# Side-chain changes in a minibinder against NfuA

The target was the Fe/S biogenesis protein NfuA.

Target sequence: MWGTPSGENPKNKFAKDNERNKKMFIETESTPNPNTLKFLPGLEVMGPTGETADFVNAEEATSSALATAFFSVNGVKSVFFGRDFVSITKDDEVDWADLKPVVLSVLVDHFVSGQPIMNQQAANVQEEGIAPEDEAIVEQIKELLDTRVRPAVAADGGDIVFRGYSQGVVKLMMQGACSGCPSSRATLKHGVENMLKHYVPEIVAVEQVDL

Starting binder sequence: NIKEEVEEEFKETRKEAIKKSPKAMMYLLRLRLAAFPAYEDDDEEKLEEILKELKELREKVKNQ

Backbone model:
């Protein structure tokens, strides 16, 4: 009933005319980083809680069998899990024409297996301690980030994580496709800064951190 | 209405830019962030400015 194309042109279509959801199809999307592709399996990855996971080397991947499998693939530099997508960053010298089919195979194998995305809880996000008088401003900043910024950044294959607030300075960490070249980070920083200042006049600046 | 025009232009400009210009993509994200308060405030003048910038950006990307 499923798993096998009916003999029609399968690559650009579902496996059968009226029974098209029998085989997994994973779309890919470009990101602003040419070394990063966004993979959309059509299923939840980290799910709707807003939690994401970023793996910048194989040693960090032990909390996820899927991430470990990606790092076993030659040419994978980093792995990012969003709500319903995975972003893979490749080494500069590797071509997507070579790497993409292998990444797709790892994804298909994982979702067919039914194993969880994370074997353990994701590492805790480290935030600075927030002064009691700043709690309301920080909640407002986090709400703006969650509703205005993170969805737009996720569309590009990345995330922005709140790290701290003190004396009008908001500290953010960029992850996934958005953690790339300095000029791209500066453009995003200015956009976030201007948007936050519109809603929260107390904000003086946004600062990027790499923790 | 102006909000619909802005959203359509975001979509069309993104299609042109995504494979050609990482710089244009980051500028699109910056414009997206500027559009949120303009939508909430019903600031038609700002939305017209954003629409103009989007159209100019799409033309620049097409000519690259």
């Amino acid at each position: 009933m499923w798993g096998t194309p009916s003999g029609e042109n399968p690559k650009n279509k579902f496996a059968k005319d009226n029974e098209r959801n029998k085989k997994m199809f994973i779309e890919t999307e470009s990101t602003p980083n040419p070394n990063t592709l966004k993979f959309l399996p059509g299923l939840e990855v980290m799910g709707p809680t807003g939690e994401t996971a970023d793996f910048v080397n194989a040693e960090e991947a032990t909390s996820s069998a899927l991430a470990t499998a990606f790092f076993s693939v030659n040419g994978v530099k980093s792995v990012f899990f969003g709500r319903d997508f995975v972003s893979i960053t490749k080494d500069d010298e590797v071509d997507w024409a070579d790497l993409k089919p292998v990444v797709l195979s790892v994804l298909v194998d994982h979702f067919v297996s039914g194993q969880p995305i994370m074997n353990q809880q994701a590492a805790n996000v480290q935030e600075e301690g927030i002064a009691p008088e700043d709690e309301a401003i920080v909640e407002q900043i986090k709400e703006l980030l969650d509703t205005r910024v993170r969805p737009a950044v996720a569309a590009d294959g990345g995330d922005i994580v709140f790290r701290g607030y003190s004396q009008g300075v908001v500290k953010l960490m960029m992850q996934g496709a958005c953690s790339g070249c300095p000029s791209s980070r500066a453009t995003l920083k200015h956009g976030v800064e201007n948007m936050l200042k519109h809603y929260v006049p107390e904000i003086v600046a946004v600062e990027q951190v790499d923790l | 209405n102006i909000k619909e025009e802005v959203e359509e232009e975001f979509k069309e400009t993104r299609k042109e830019a995504i494979k050609k210009s990482p710089k244009a993509m980051m500028y699109l994200l910056r414009l997206r962030l500027a559009a949120f308060p303009a939508y909430e405030d019903d600031d038609e003048e700002k939305l017209e400015e954003i629409l103009k910038e989007l159209k100019e950006l799409r033309e620049k990307v097409k000519n690259q």

All structures, and every judgment of how a change affected binding, were computed rather than measured.

## The middle and far end of helix 2

The first design carried R30Y in binder helix 2, where the arginine had rested against target T187 and G191. This change was expected to enhance affinity greatly, and the design replaced the starting sequence as the reference, the basis for further changes and comparisons. The tyrosine lay against target H190 and G191 and hydrogen-bonded to N194. Glycine leaves a shallow opening on a helix surface, which a flat ring probably covered better than a flexible arginine.

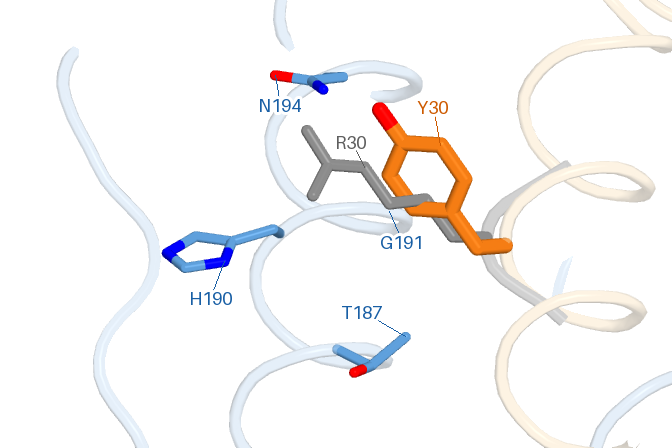
R30Y is shown with target T187, H190, G191 and N194, the old side chain in gray, the new one in orange and target residues in blue. Dashes in these pictures mark polar contacts in a single prediction; a bond that most other predictions lack is treated as absent in the text.

P37L/E40V altered two residues farther along helix 2. The proline had touched target M195, H198 and Y199, while the glutamate had formed a salt bridge with target R148 and leaned on Y199, hydrogen-bonding to it. The pair scored far below the reference, and the binder could not be placed reliably. Loss of the salt bridge was a plausible cause, although the two changes were not separated.

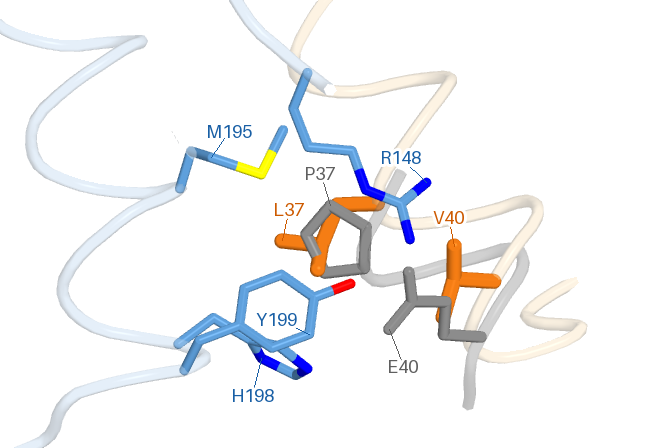
P37L/E40V is shown with target R148, M195, H198 and Y199.

## Around target P32 and D156

M26W replaced a helix 2 methionine that had nestled between target loop residue P32 and the helical residues S184, T187 and L188. It was computed to be unfavorable. The tryptophan reached target A177 and C178 and hydrogen-bonded to S184 but left T187, while binder Y30 gained contact with T187 and lost its bond to target N194. The bulky ring may have disturbed the neighboring fit.

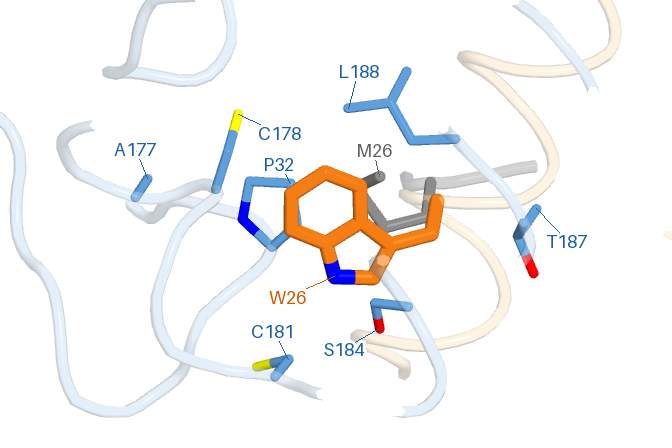
M26W is shown with target P32, A177, C178, C181, S184, T187 and L188.

In helix 1, R14V replaced an arginine that had made a salt bridge with target D156 and a hydrogen bond to the backbone of A155. A large reduction in affinity was expected, and no dependable binding arrangement emerged. A short, nonpolar valine can supply neither interaction, which suggested that the arginine anchored this helix.

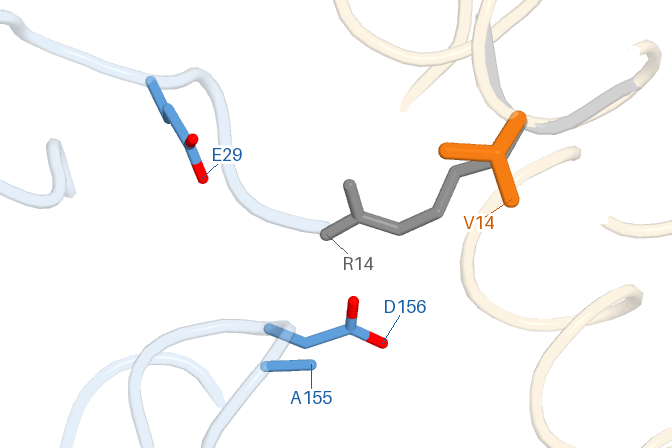
R14V is laid onto the earlier design's pose, with target E29, A155 and D156.

## Along target R148 and T187 to Y199

E40I changed only the binder glutamate that had engaged target R148 and Y199. The design scored far below the reference, and its position on the target was uncertain. Isoleucine offers neither a charge nor a side-chain hydrogen bond, so the acidic group appeared to be important in its own right.

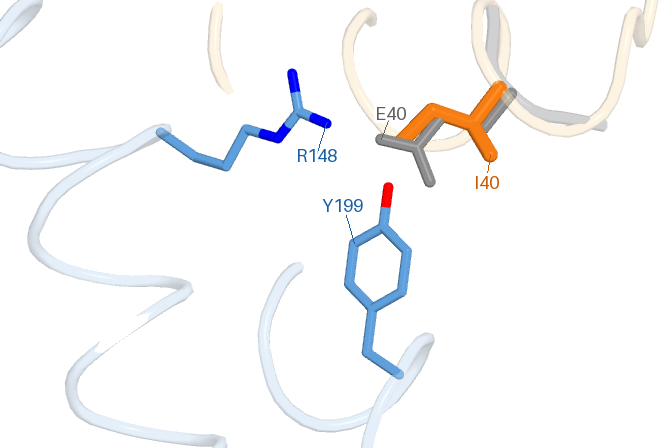
E40I is shown with target R148 and Y199.

Y27F removed the hydroxyl from a helix 2 tyrosine that had only grazed target T187. Predicted affinity was essentially unchanged, and the reference was kept. Phenylalanine made the same marginal contact, so the hydroxyl seemed to contribute little.

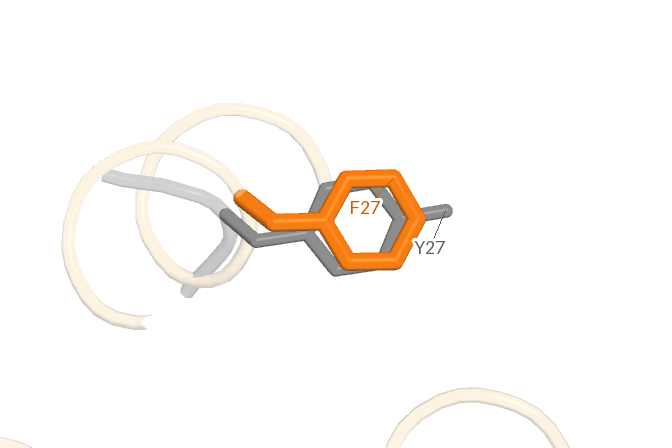
Y27F is shown with no target residue near enough to be drawn.

The next design combined L33S/E40D in helix 2. The leucine had sat against target V149, G191 and V192, and the glutamate against R148 and Y199. The pair scored about level with the reference and was not carried forward. Serine hydrogen-bonded to the backbone of target G191 and touched M195, while aspartate preserved the glutamate's interactions. Among nearby shifts, the backbone of binder F36 gained a hydrogen bond to target Y199, and binder Y30 lost its bond to target N194. Either both changes were neutral or their effects canceled.

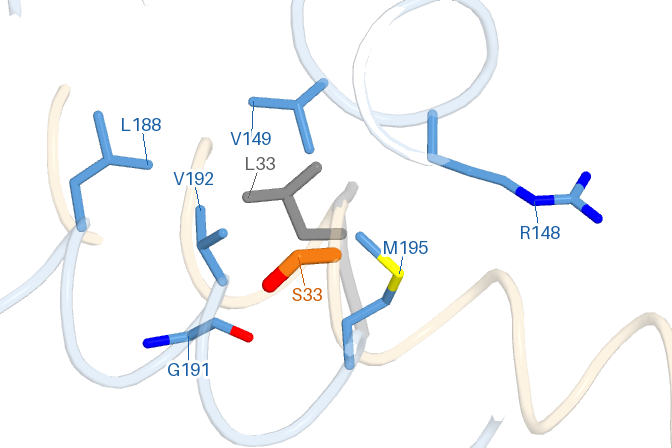
L33S is shown with target R148, V149, L188, G191, V192 and M195.

## Across the face of helix 2

M25H/E40Q changed a binder methionine that had lain on target P32, together with the glutamate paired with target R148 and Y199. The combination was computed to be strongly unfavorable. Histidine kept the P32 contact and added a hydrogen bond to target D156, but binder L29 lost touch with target A152. Glutamine still rested on Y199, with neither the hydrogen bond nor the salt bridge. The missing charge was a likely contributor, though the histidine may also have mattered.

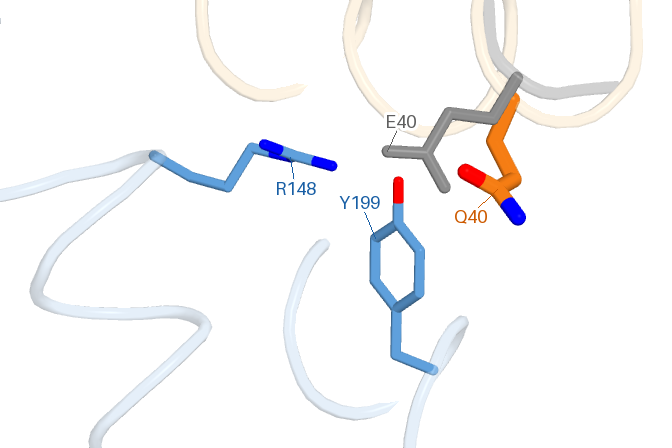
E40Q is shown with target R148 and Y199.

In L29Y/P37R, the original leucine had contacted target A152 and L188, and the proline M195, H198 and Y199. The design scored below the reference. The binder was modelled in a different pose, with the tyrosine against target I26, L104 and V108 and the arginine close to the like-charged target R20. One or both larger side chains may have fitted the original site poorly.

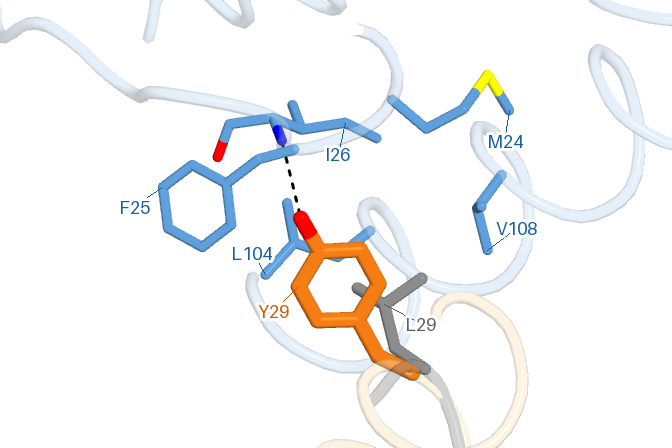
L29Y is shown with target M24, F25, I26, L104 and V108, the old binder laid onto the new pose.

P22N/E40M replaced a proline early in helix 2, which had brushed target P32, and the glutamate facing target R148 and Y199. These changes were expected to reduce affinity sharply, and the modelling gave no trustworthy placement. The result matched those of other designs lacking an acid at binder position 40, but the proline's share remained unknown.

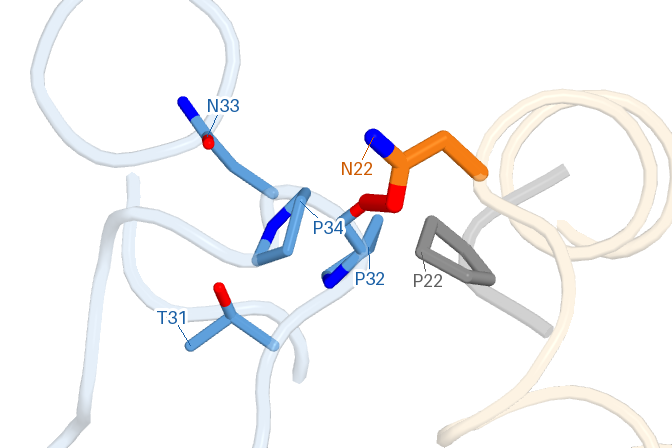
P22N is shown with target T31, P32, N33 and P34.

Y27N put a small polar residue in place of the binder tyrosine at the fringe of target T187. It was computed to be unfavorable. Asparagine made no consistent target contact, binder I18 lost touch with target S30, and binder Y30 picked up target T187. These contacts did not clearly explain the result. Since phenylalanine had been tolerated, the ring may have supported the binder's own structure, or asparagine may have suited the helix poorly.

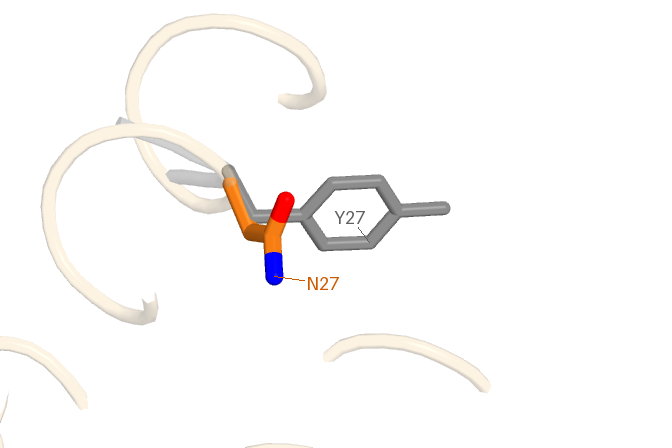
Y27N is shown with no target residue close enough to appear.

## Target R148, Y199 and the adjoining nonpolar patch

E40D, on its own, shortened the binder acid that had met target R148 and Y199. The design scored above the reference and took its place. Aspartate retained the salt bridge, the hydrogen bond and the packing. In addition, the backbone of binder F36 bonded to target Y199, and binder Y30 touched target T187. The shorter side chain probably let the helix settle closer while keeping its charge. In hindsight, L33S had likely offset this benefit in the earlier pair.

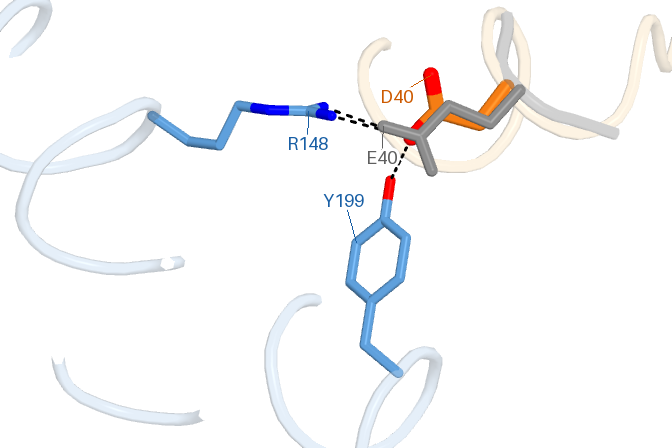
E40D is shown with target R148 and Y199.

L33F/F36E was built on the reference containing Y30 and D40. The leucine had covered target V149, G191 and V192, and the phenylalanine, a helical turn away, had leaned on target R148 while its backbone bonded to Y199. The pair was computed to be favorable, and both changes entered the reference. Binder F33 kept the leucine's contacts and extended to target L188 and M195, while binder E36 added a salt bridge with R148. In helix 1, I18 gained contact with target T31, and K19 with target S30. Fuller nonpolar packing and a second acid beside R148 could each have helped, but neither change was tested alone.

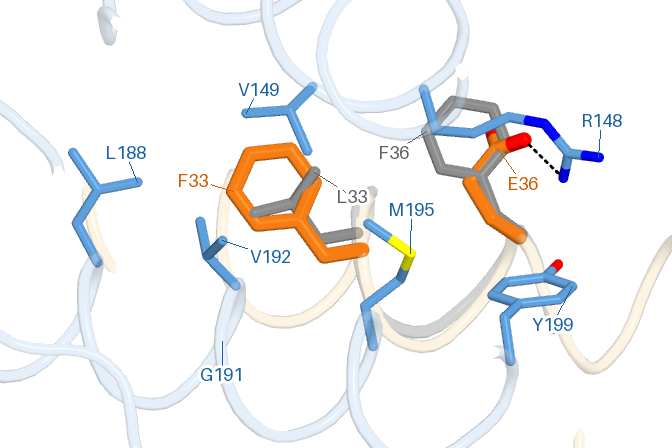
L33F/F36E is shown with target R148, V149, L188, G191, V192, M195 and Y199.

## The center of the interface

L29W enlarged the helix 2 residue that had fitted against target A152 and L188. It was expected to reduce affinity. Tryptophan kept L188 but left A152, spreading over target P32, V153, D156 and C178 and hydrogen-bonding to D156. Binder P22 shifted from target P32 to P34. Despite its wider reach, the ring probably crowded this space.

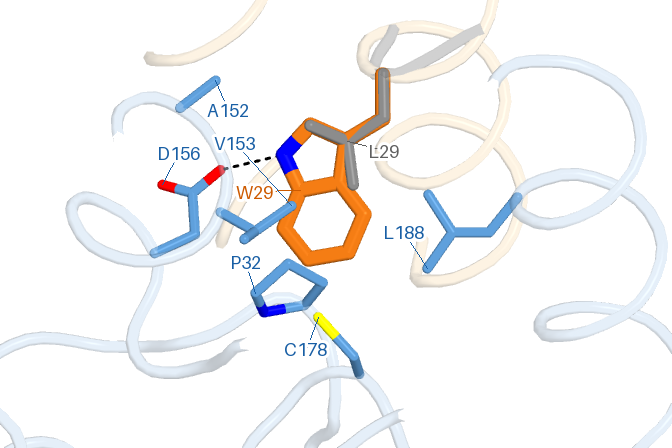
L29W is shown with target P32, A152, V153, D156, C178 and L188.

Y30F took the hydroxyl off the binder tyrosine, which in this reference lay on target H190 and G191 without a bond to N194. The change was computed to be neutral, and tyrosine was retained. Phenylalanine held both contacts and also touched target T187. This suggested that the ring, more than the hydrogen bond, accounted for the benefit of R30Y.

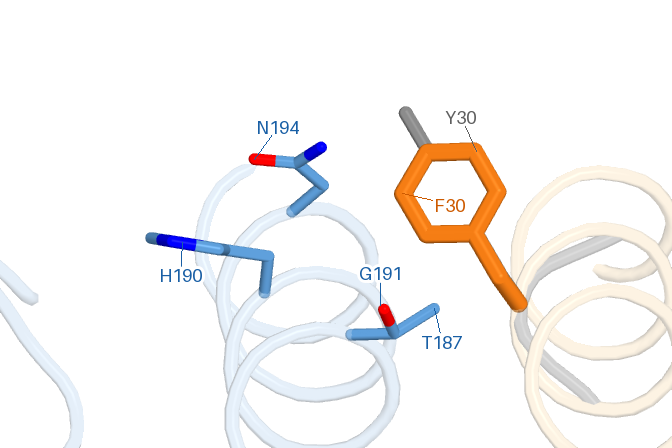
Y30F is shown with target T187, H190, G191 and N194.

L29A trimmed the binder leucine between target A152 and L188 to a methyl side chain. The design scored below the reference. Alanine scarcely reached L188, and binder P22 lost its contact with target P32. Taken with the tryptophan result, this pointed to a site suited to a medium-sized nonpolar residue.

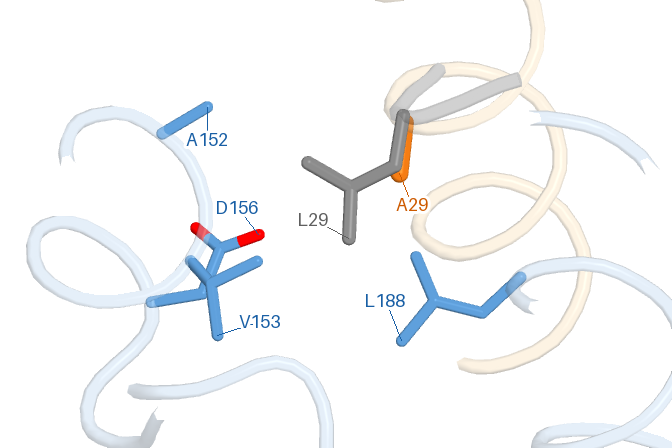
L29A is shown with target A152, V153, D156 and L188.

## The whole interface

The best design carried R30Y/L33F/F36E/E40D. It scored far above the starting design, and its interface was predicted with confidence.

Final binder sequence: NIKEEVEEEFKETRKEAIKKSPKAMMYLLYLRFAAEPAYDDDDEEKLEEILKELKELREKVKNQ

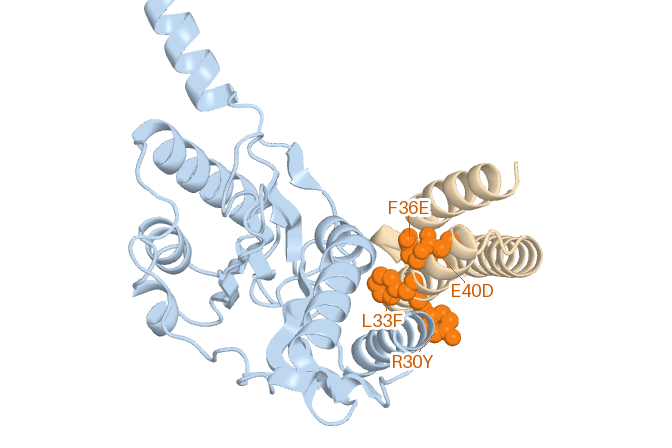
The final complex is shown with the target in pale blue, the binder in pale orange and the side chains that differ from the start as orange spheres.

The predictions favored a nonpolar center on binder helix 2, flanked by charged anchors. In the center, they preferred an aromatic ring at binder position 30 over target H190 and G191, leucine at 29 against target A152 and L188, and methionine at 26 beside target P32 and S184. One anchor was binder R14, paired with target D156. The other was an acid at binder position 40, preferably aspartate, facing target R148 and Y199. Binder F33 on the nonpolar patch and E36 beside R148 were favored as a pair.

The predictions disfavored valine at binder position 14, tryptophan at 26 or 29, alanine at 29 and asparagine at 27, where tyrosine and phenylalanine served about equally. Every design without an acid at position 40 scored far below its reference. Matching side-chain size and charge to the site appeared to matter more than reaching additional target residues.